# Substitutions in a minibinder against a cyanovirin-N domain protein

Target, a cyanovirin-N domain-containing protein from Sclerotinia sclerotiorum: MYFLAKITLLITLTSSAKPHTDDSIGKSCSFYTRETWDAAAIDHCTRMSGTAVTGGTSQSIRIDHVDDGAGGYQNFWGNWRIGRKGDYLVTFDNCKGFMDKIYGKCGGYGGWSNTDFGTIFGECIRI

Starting binder, 90 residues: MSEGRRIVVDTPLGRIYLFENDEFIMAWAKDEDGDFYVVDLDRETGKLYVQKIAPDSQELEPLDNVKEVVPTNPVVREMVRIMEERLRRQ

Modelled complex:
Amino acid sequence: MYFLAKITLLITLTSSAKPHTDDSIGKSCSFYTRETWDAAAIDHCTRMSGTAVTGGTSQSIRIDHVDDGAGGYQNFWGNWRIGRKGDYLVTFDNCKGFMDKIYGKCGGYGGWSNTDFGTIFGECIRI
Amino acid sequence: MSEGRRIVVDTPLGRIYLFENDEFIMAWAKDEDGDFYVVDLDRETGKLYVQKIAPDSQELEPLDNVKEVVPTNPVVREMVRIMEERLRRQ
């Protein structure tokens, strides 16, 4: 039984931001240009569009072997963790909007966006 | 709803990345074969979902009995152990 949920916890709020390029975990993978991020995000959103994610669960799609803008390749992972209030239908426009916001706040490392219906991740992941 | 935080746990099996907020704990890590797995633990229901990160959309499959359905993958077992410890707030 929980007594108190209002403690958000601990370190909660470094995040007044949505810091997804935290150097404390070391450099990992990045898309070095907006163009390469967009290529991954558009592909992710095209495939994710039309998916109804059940509330309380998540669905994700990995986009492989995307040019990273610096002569290499990286993978992109988008994940849609939907809260228990109800299901969520992903559309291309909503998806791309979240990926744009993530890139704008976090750059090509990616990160997450909290919403009232769930938490959306768009991240570079290294093979 | 809290903003959430990212936590990194270094283990003998590799680095495990966590995200947690007041609704769930999520972890992902690469195993020794180079495959990425994600585990999601819902704080309200206590249910775990495990999947391999893949190019096709996949709904996470719930684990109703963690001890019997947890994959034999050692990294996934360690992810689950760590996440359950965090859920219990020990």
């Amino acid at each position: 039984m929980y007594f108190l949920a209002k403690i958000t916890l601990l370190i909660t709020l470094t995040s007044s931001a949505k810091p997804h390029t935290d150097d404390s975990i070391g450099k990992s993978c990045s898309f070095y240009t907006r163009e390469t991020w967009d290529a991954a995000a558009i592909d992710h959103c095209t495939r994710m569009s039309g998916t109804a994610v059940t509330g309380g669960t998540s669905q994700s799609i990995r986009i492989d072997h995307v040019d990273d803008g610096a002569g290499g390749y990286q993978n992109f992972w988008g994940n849609w963790r939907i809260g228990r209030k109800g299901d969520y239908l992903v559309t291309f426009d909503n998806c791309k909007g979240f990926m744009d916001k993530i890139y704008g706040k976090c750059g090509g490392y990616g990160g997450w966006s909290n919403t009232d219906f769930g938490t959306i991740f768009g991240e570079c992941i290294r093979i | 709803m809290s903003e959430g935080r990212r936590i990194v746990v270094d283990t003998p099996l590799g680095r495990i990345y966590l995200f947690e907020n007041d609704e769930f704990i999520m972890a992902w890590a690469k195993d020794e074969d180079g495959d990425f797995y994600v585990v999601d633990l819902d704080r309200e229901t206590g249910k775990l979902y495990v999947q391999k990160i893949a190019p096709d959309s996949q709904e996470l499959e719930p684990l109703d009995n963690v001890k019997e359905v947890v994959p034999t993958n050692p990294v996934v077992r360690e992810m689950v152990r760590i996440m359950e410890e965090r859920l219990r707030r020990q």

The site lies mostly on target strands, which present aromatic W77, W112 and F121 alongside charged R62, R81 and E123, with I25, R84 and I127 nearby. The binder meets it with five strands and their loops. All structures and outcomes here are computed, with no assay behind them. Each round is compared with the incumbent, the best design so far.

## Round 1: Y49N + R89H

Binder Y49, on strand 5, rests on target T57, while helical R89 has no steady contact. The pair is computed to be neutral and is not kept. The pose shifts, N49 only grazes target G56, and H89 stays clear. New hydrogen bonds from binder Q58 to target R47 and R62 may offset the lost packing.

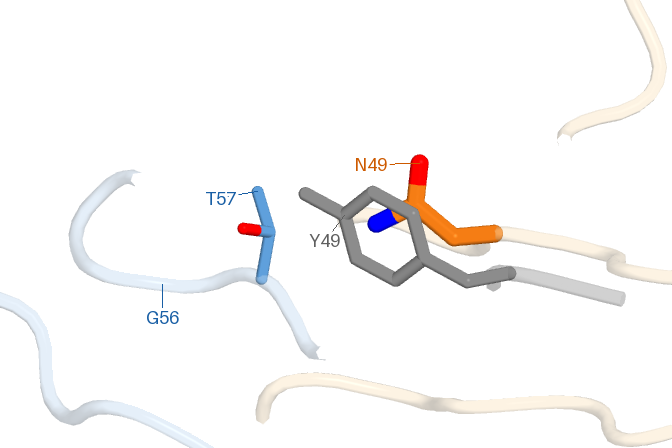
Y49N beside target G56 and T57, with the old side chain gray, the new one orange and target residues blue. Here and below, any dashes link polar atoms that lie close in one sampled model; a bond that most other predictions lack is treated as absent in the text.

## Round 2: I53L

Binder I53, on strand 5, packs against target R62 and W77 and hydrogen-bonds to R62 through its backbone. The prediction is essentially unchanged, so the incumbent stays. Leucine makes the same contacts, suggesting that the position of the side chain's branch matters little here.

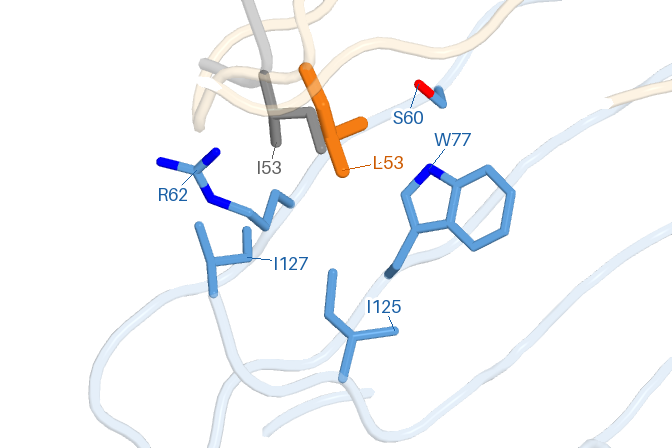
I53L with target R62, W77 and I125.

## Round 3: R5Q + F24W

Binder R5, on strand 1, has no steady partner, and F24, on strand 3, lies against target R81, T119 and F121. The result is a large predicted loss. The model cannot place this binder reliably, so there are no contacts to interpret. Tryptophan may be too bulky, but R5Q could also contribute.

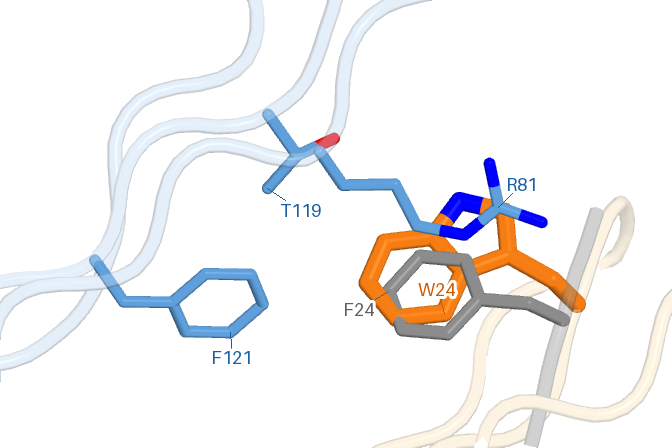
F24W with target R81, T119 and F121.

## Round 4: I53H + Q58S

Binder I53 sits on target R62 and W77, and loop residue Q58 brushes target S58, Q59 and S60. Together the substitutions give a predicted gain and become the incumbent. In a shifted pose, H53 scarcely reaches R62, but binder S58 hydrogen-bonds to target R47 and pairs backbones with R62. Binder Q51 also bonds to target S58. These polar contacts may outweigh the lost packing, though neither substitution is tested alone.

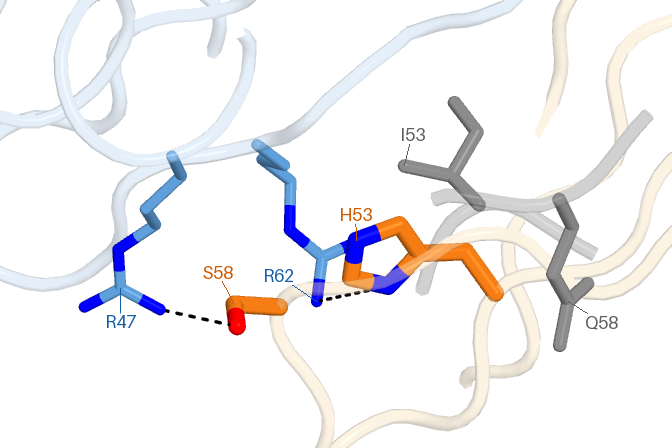
I53H + Q58S with target R47 and R62, the old binder laid onto the new pose.

## Round 5: R6H + Q51V

Binder R6, on strand 1, packs on target W112 and forms a salt bridge with E123. On strand 5, binder Q51 hydrogen-bonds to target S58. The pair is computed to be strongly unfavorable. As the pose shifts, H6 touches target I25 and W112 but makes only a hydrogen bond to E123, and V51 loses contact. Either the missing charge pair or valine's lack of a polar side chain could be responsible.

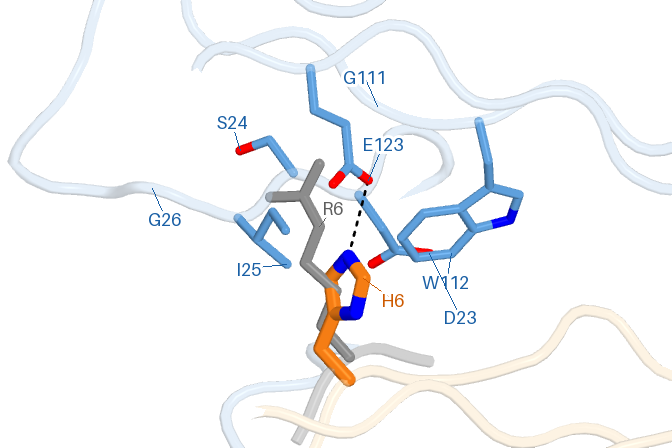
R6H with target I25, W112 and E123.

## Round 6: W28K + E61Q

Binder W28, on strand 3, contacts target W77, and loop residue E61 has no steady partner. This round yields a predicted gain, and both substitutions are carried forward. K28 still lies against W77 and adds a salt bridge to target E123, although binder F36 leaves target I125. Lysine plausibly suits this spot by offering a hydrocarbon stem to the ring and a charged tip to the acid. Q61 makes no contact, but its share is not isolated.

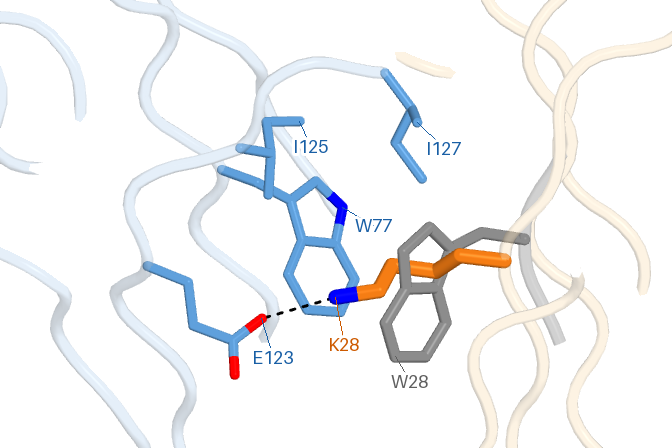
W28K with target W77 and E123.

## Round 7: D10K + F24Y

Binder D10, on strand 1, makes no lasting contact, while F24 packs against target R81, T119 and F121. A predicted loss follows. The pose shifts and K10 grazes target H20. Y24 keeps R81 and hydrogen-bonds to T119 but no longer packs on T119 or F121, so the hydroxyl may cost more than it brings.

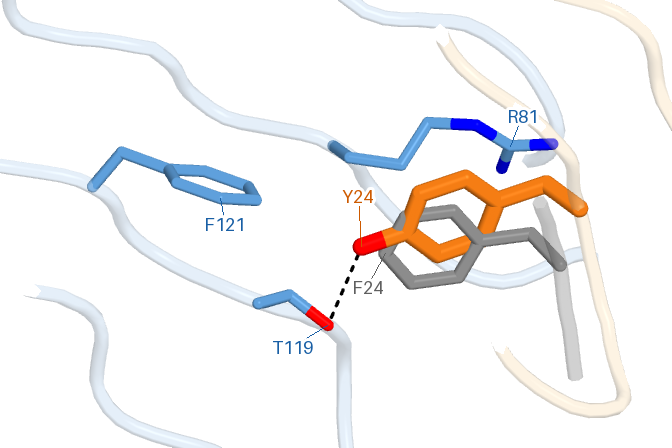
F24Y with target R81, T119 and F121.

## Round 8: F24Y + E85Q

Binder F24, again starting on target R81, T119 and F121, changes alongside E85, a helix residue with no steady contact. The combination is computed to be unfavorable. Y24 repeats its exchange of packing for a hydrogen bond, and binder S58 loses its bonds to target R47 and R62. The same outcome with a different partner points toward tyrosine as the cause.

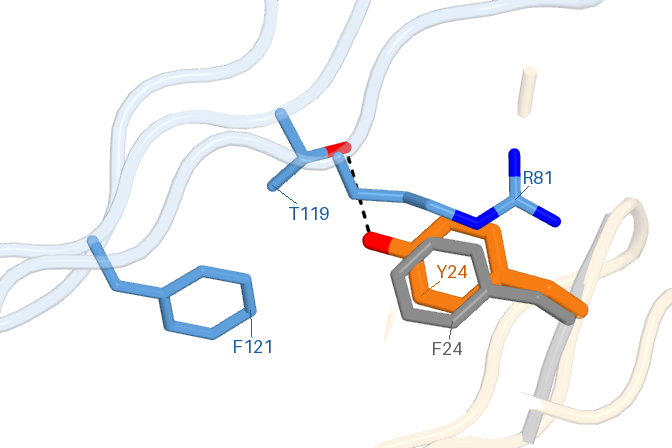
F24Y beside target R81, T119 and F121.

## Round 9: K30L

On strand 3, binder K30 leans on target I127. Leucine brings no appreciable predicted change and is not adopted. It also packs on I127, while the shifted pose gains some contacts and sheds others. A hydrocarbon surface seems sufficient here, with or without a charge.

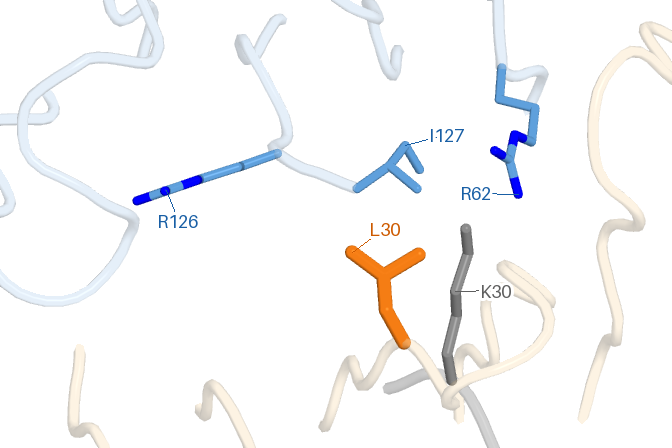
K30L with target R62, R126 and I127.

## Round 10: G4D + R6P

Binder G4, in the opening loop, skims target W112. Binder R6 packs on target Y109 and W112, bonds to the G110 backbone and pairs with E123. The predicted loss is large. P6 retains only W112, D4 lightly touches target K18 and W112, and binder V8 slips off target I25. Proline removes both the charge and a backbone NH useful to a strand, a likely cost that cannot be separated from G4D.

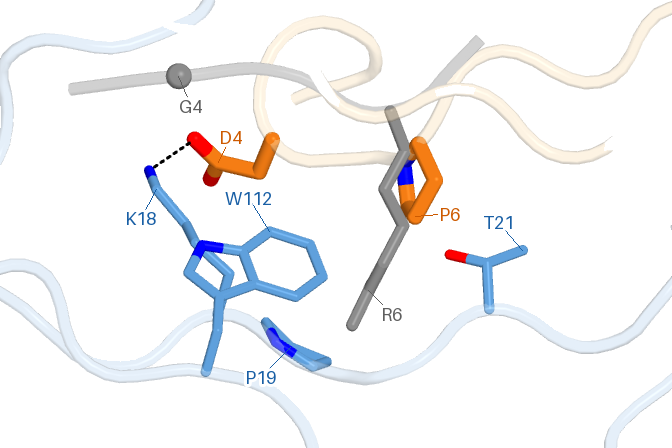
G4D + R6P with target K18, P19, T21 and W112, the old binder laid onto the new pose.

## Round 11: F24I + E85Q

Binder F24 spans target R81, T119 and F121, and E85 has no steady partner. These substitutions are computed to be highly unfavorable. The pose shifts, I24 holds only R81, and Q85 makes no contact. Since round 8 also carried E85Q, isoleucine appears to fit worse than tyrosine, perhaps because it lacks a flat ring.

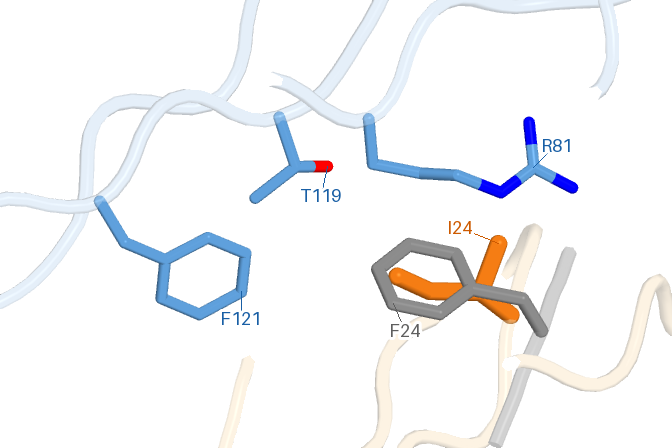
F24I with target R81, T119 and F121.

## Round 12: D10G

Binder D10 has no steady hold on the target. Removing its side chain is computed to be neutral, and the incumbent stands. G10 makes no contact either. Although the shifted pose drops the backbone bond between binder S58 and target R62, the aspartate appears dispensable.

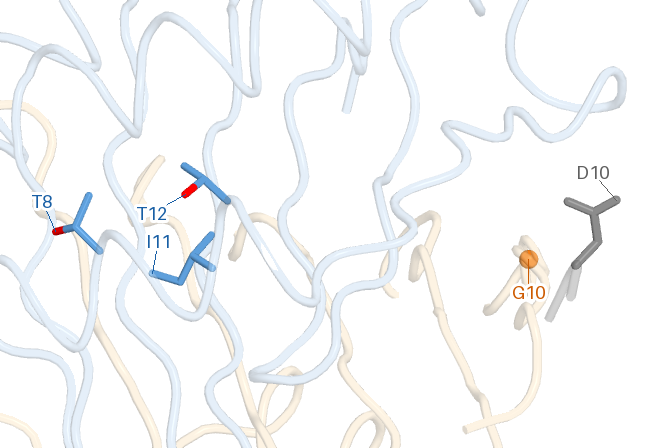
D10G with target T8, I11 and T12.

## Round 13: E23K

Binder E23 sits in a loop, just within reach of target R81 and R84. Reversing its charge produces a large predicted loss. K23 grazes only R81, the pose shifts, and binder M26 leaves target N79. Charges act beyond direct contact, so replacing an acid with a base near two arginines probably turns attraction into repulsion.

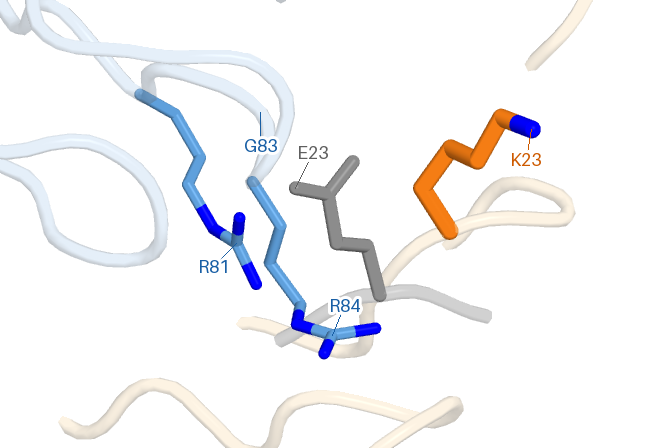
E23K with target R81, G83 and R84.

## Round 14: Y17F + F24Y

Binder Y17, on strand 2, packs against target I127, and F24 against target R81, T119 and F121. The outcome is a steep predicted loss. F17 has no steady contact in the shifted pose, and Y24 again gives up F121. The drop exceeds those in rounds 7 and 8, hinting that Y17F adds a cost of its own.

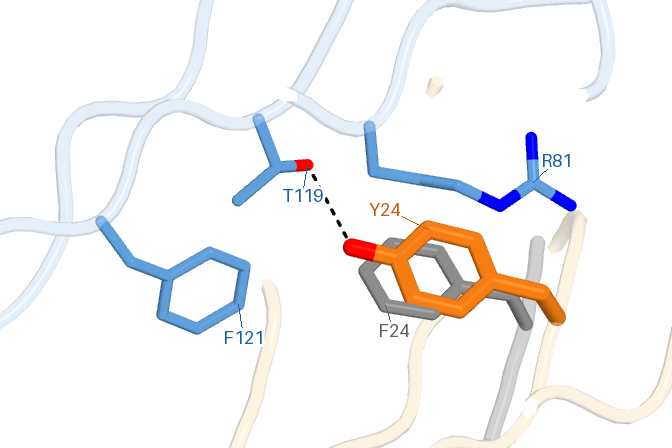
F24Y among target R81, T119 and F121.

## Round 15: G4L + F19W

Binder G4 brushes target W112, and F19, on strand 2, lies against target W112, T119 and F121. The pair is computed to be strongly unfavorable. L4 and W19 both pack on W112 and F121, and W19 reaches target W77 in place of T119. However, binder R6 loses its salt bridge to target E123, and binder V8 and Y17 leave target I25 and I127. The added bulk may displace these neighbors.

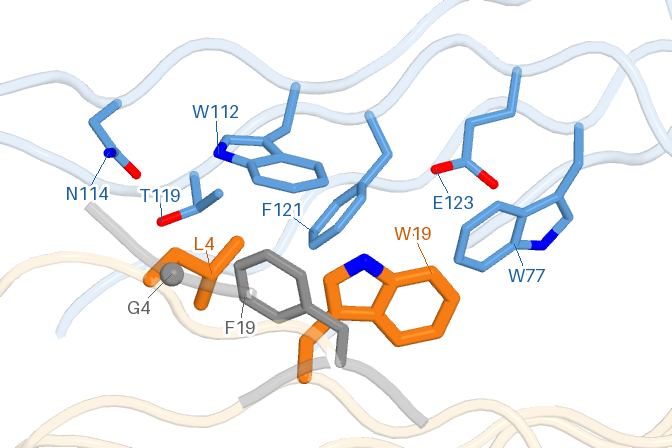
G4L + F19W with target W77, W112, T119, F121 and E123.

## Round 16: F24Q

Binder F24, in contact with target R81, T119 and F121, now changes alone. Glutamine gives a large predicted loss. Q24 keeps only R81, and binder D40 stops packing on that arginine as the pose shifts. Like tyrosine and isoleucine, it loses F121, which suggests that an unmodified phenyl ring best matches this patch.

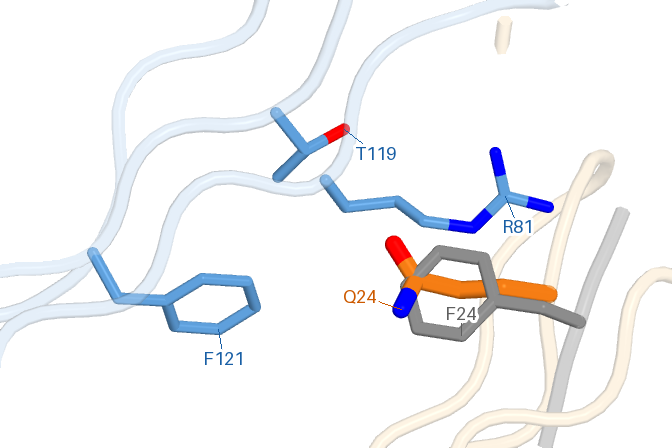
F24Q with target R81, T119 and F121.

## Round 17: A54P

Binder A54, in the loop after strand 5, has no steady contact. Proline is computed to be favorable and joins the incumbent. P54 itself only grazes target R62. In the shifted pose, binder F36 regains target I125 and binder Q51 and H53 bond to target S60, while the bond from binder S58 to target R47 is lost. Proline may stiffen the loop, but the contacts do not clearly explain the gain.

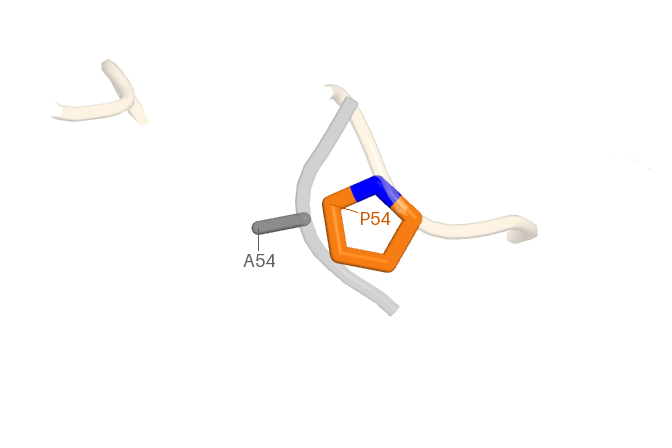
A54P, with no target residue close enough to be drawn.

## Round 18: M26I

Binder M26, on strand 3, packs against target W77, N79, R81 and F121. The substitution brings a predicted gain and is kept. I26 gives up N79 but holds the others. Binder E3 gains a hydrogen bond to target W112 and binder Y17 packs on target I25, though bonds to target S60 are lost and binder K30 nears the like-charged target R62. Isoleucine favors strands and is less flexible than methionine, which may steady the packing.

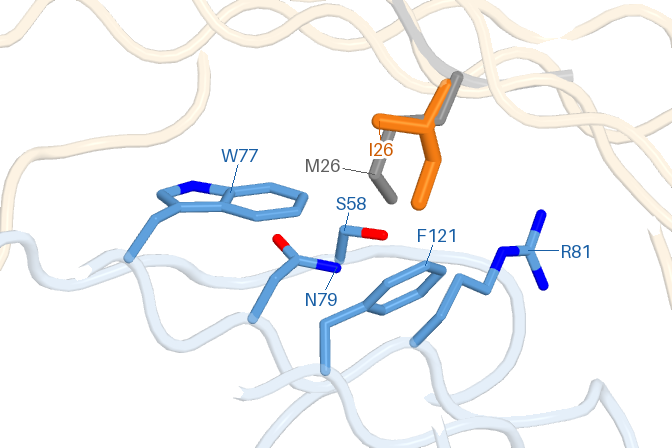
M26I with target W77, N79, R81 and F121, the old binder laid onto the new pose.

## The resulting design

The best design carries M26I + W28K + I53H + A54P + Q58S + E61Q. Its modelled interface is confident and represents a large predicted gain over the start.

Final sequence: MSEGRRIVVDTPLGRIYLFENDEFIIAKAKDEDGDFYVVDLDRETGKLYVQKHPPDSSELQPLDNVKEVVPTNPVVREMVRIMEERLRRQ

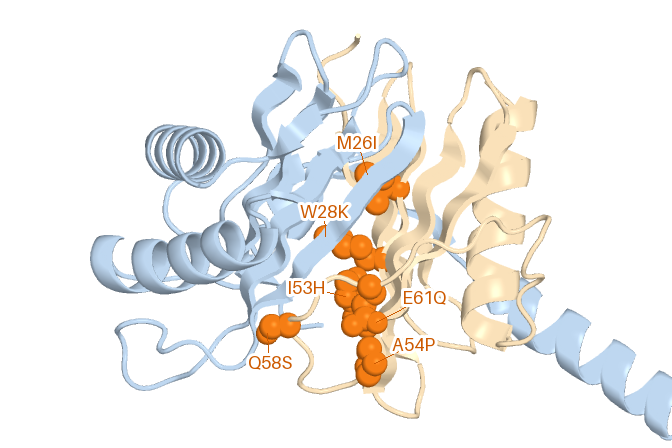
The whole final complex, with the target pale blue, the binder pale orange and side chains that differ from the start as orange spheres.

## What this target wants

The predictions favor a closely fitted nonpolar center. Binder F24 against target R81, T119 and F121 has the strongest support, since every design that replaces it is computed to be worse. Beside it, binder I26 suits target W77 and F121, and binder F19 covers target W112 and F121.

Around that center, they favor complementary charges. Binder R6 and K28 pair with target E123 while resting on tryptophans, though both positions are tested only in paired substitutions. Acidic binder E23, D40 and D42 face target R81 and R84, with direct evidence only for E23. Along target residues 58 to 62, the favored binder has polar Q51, H53 and S58, with proline at 54.

The predictions argue against a positive charge at binder position 23, replacing F24 and, less certainly, removing R6 or adding bulk at positions 4 and 19 together. Binder positions 10 and 30 look more tolerant.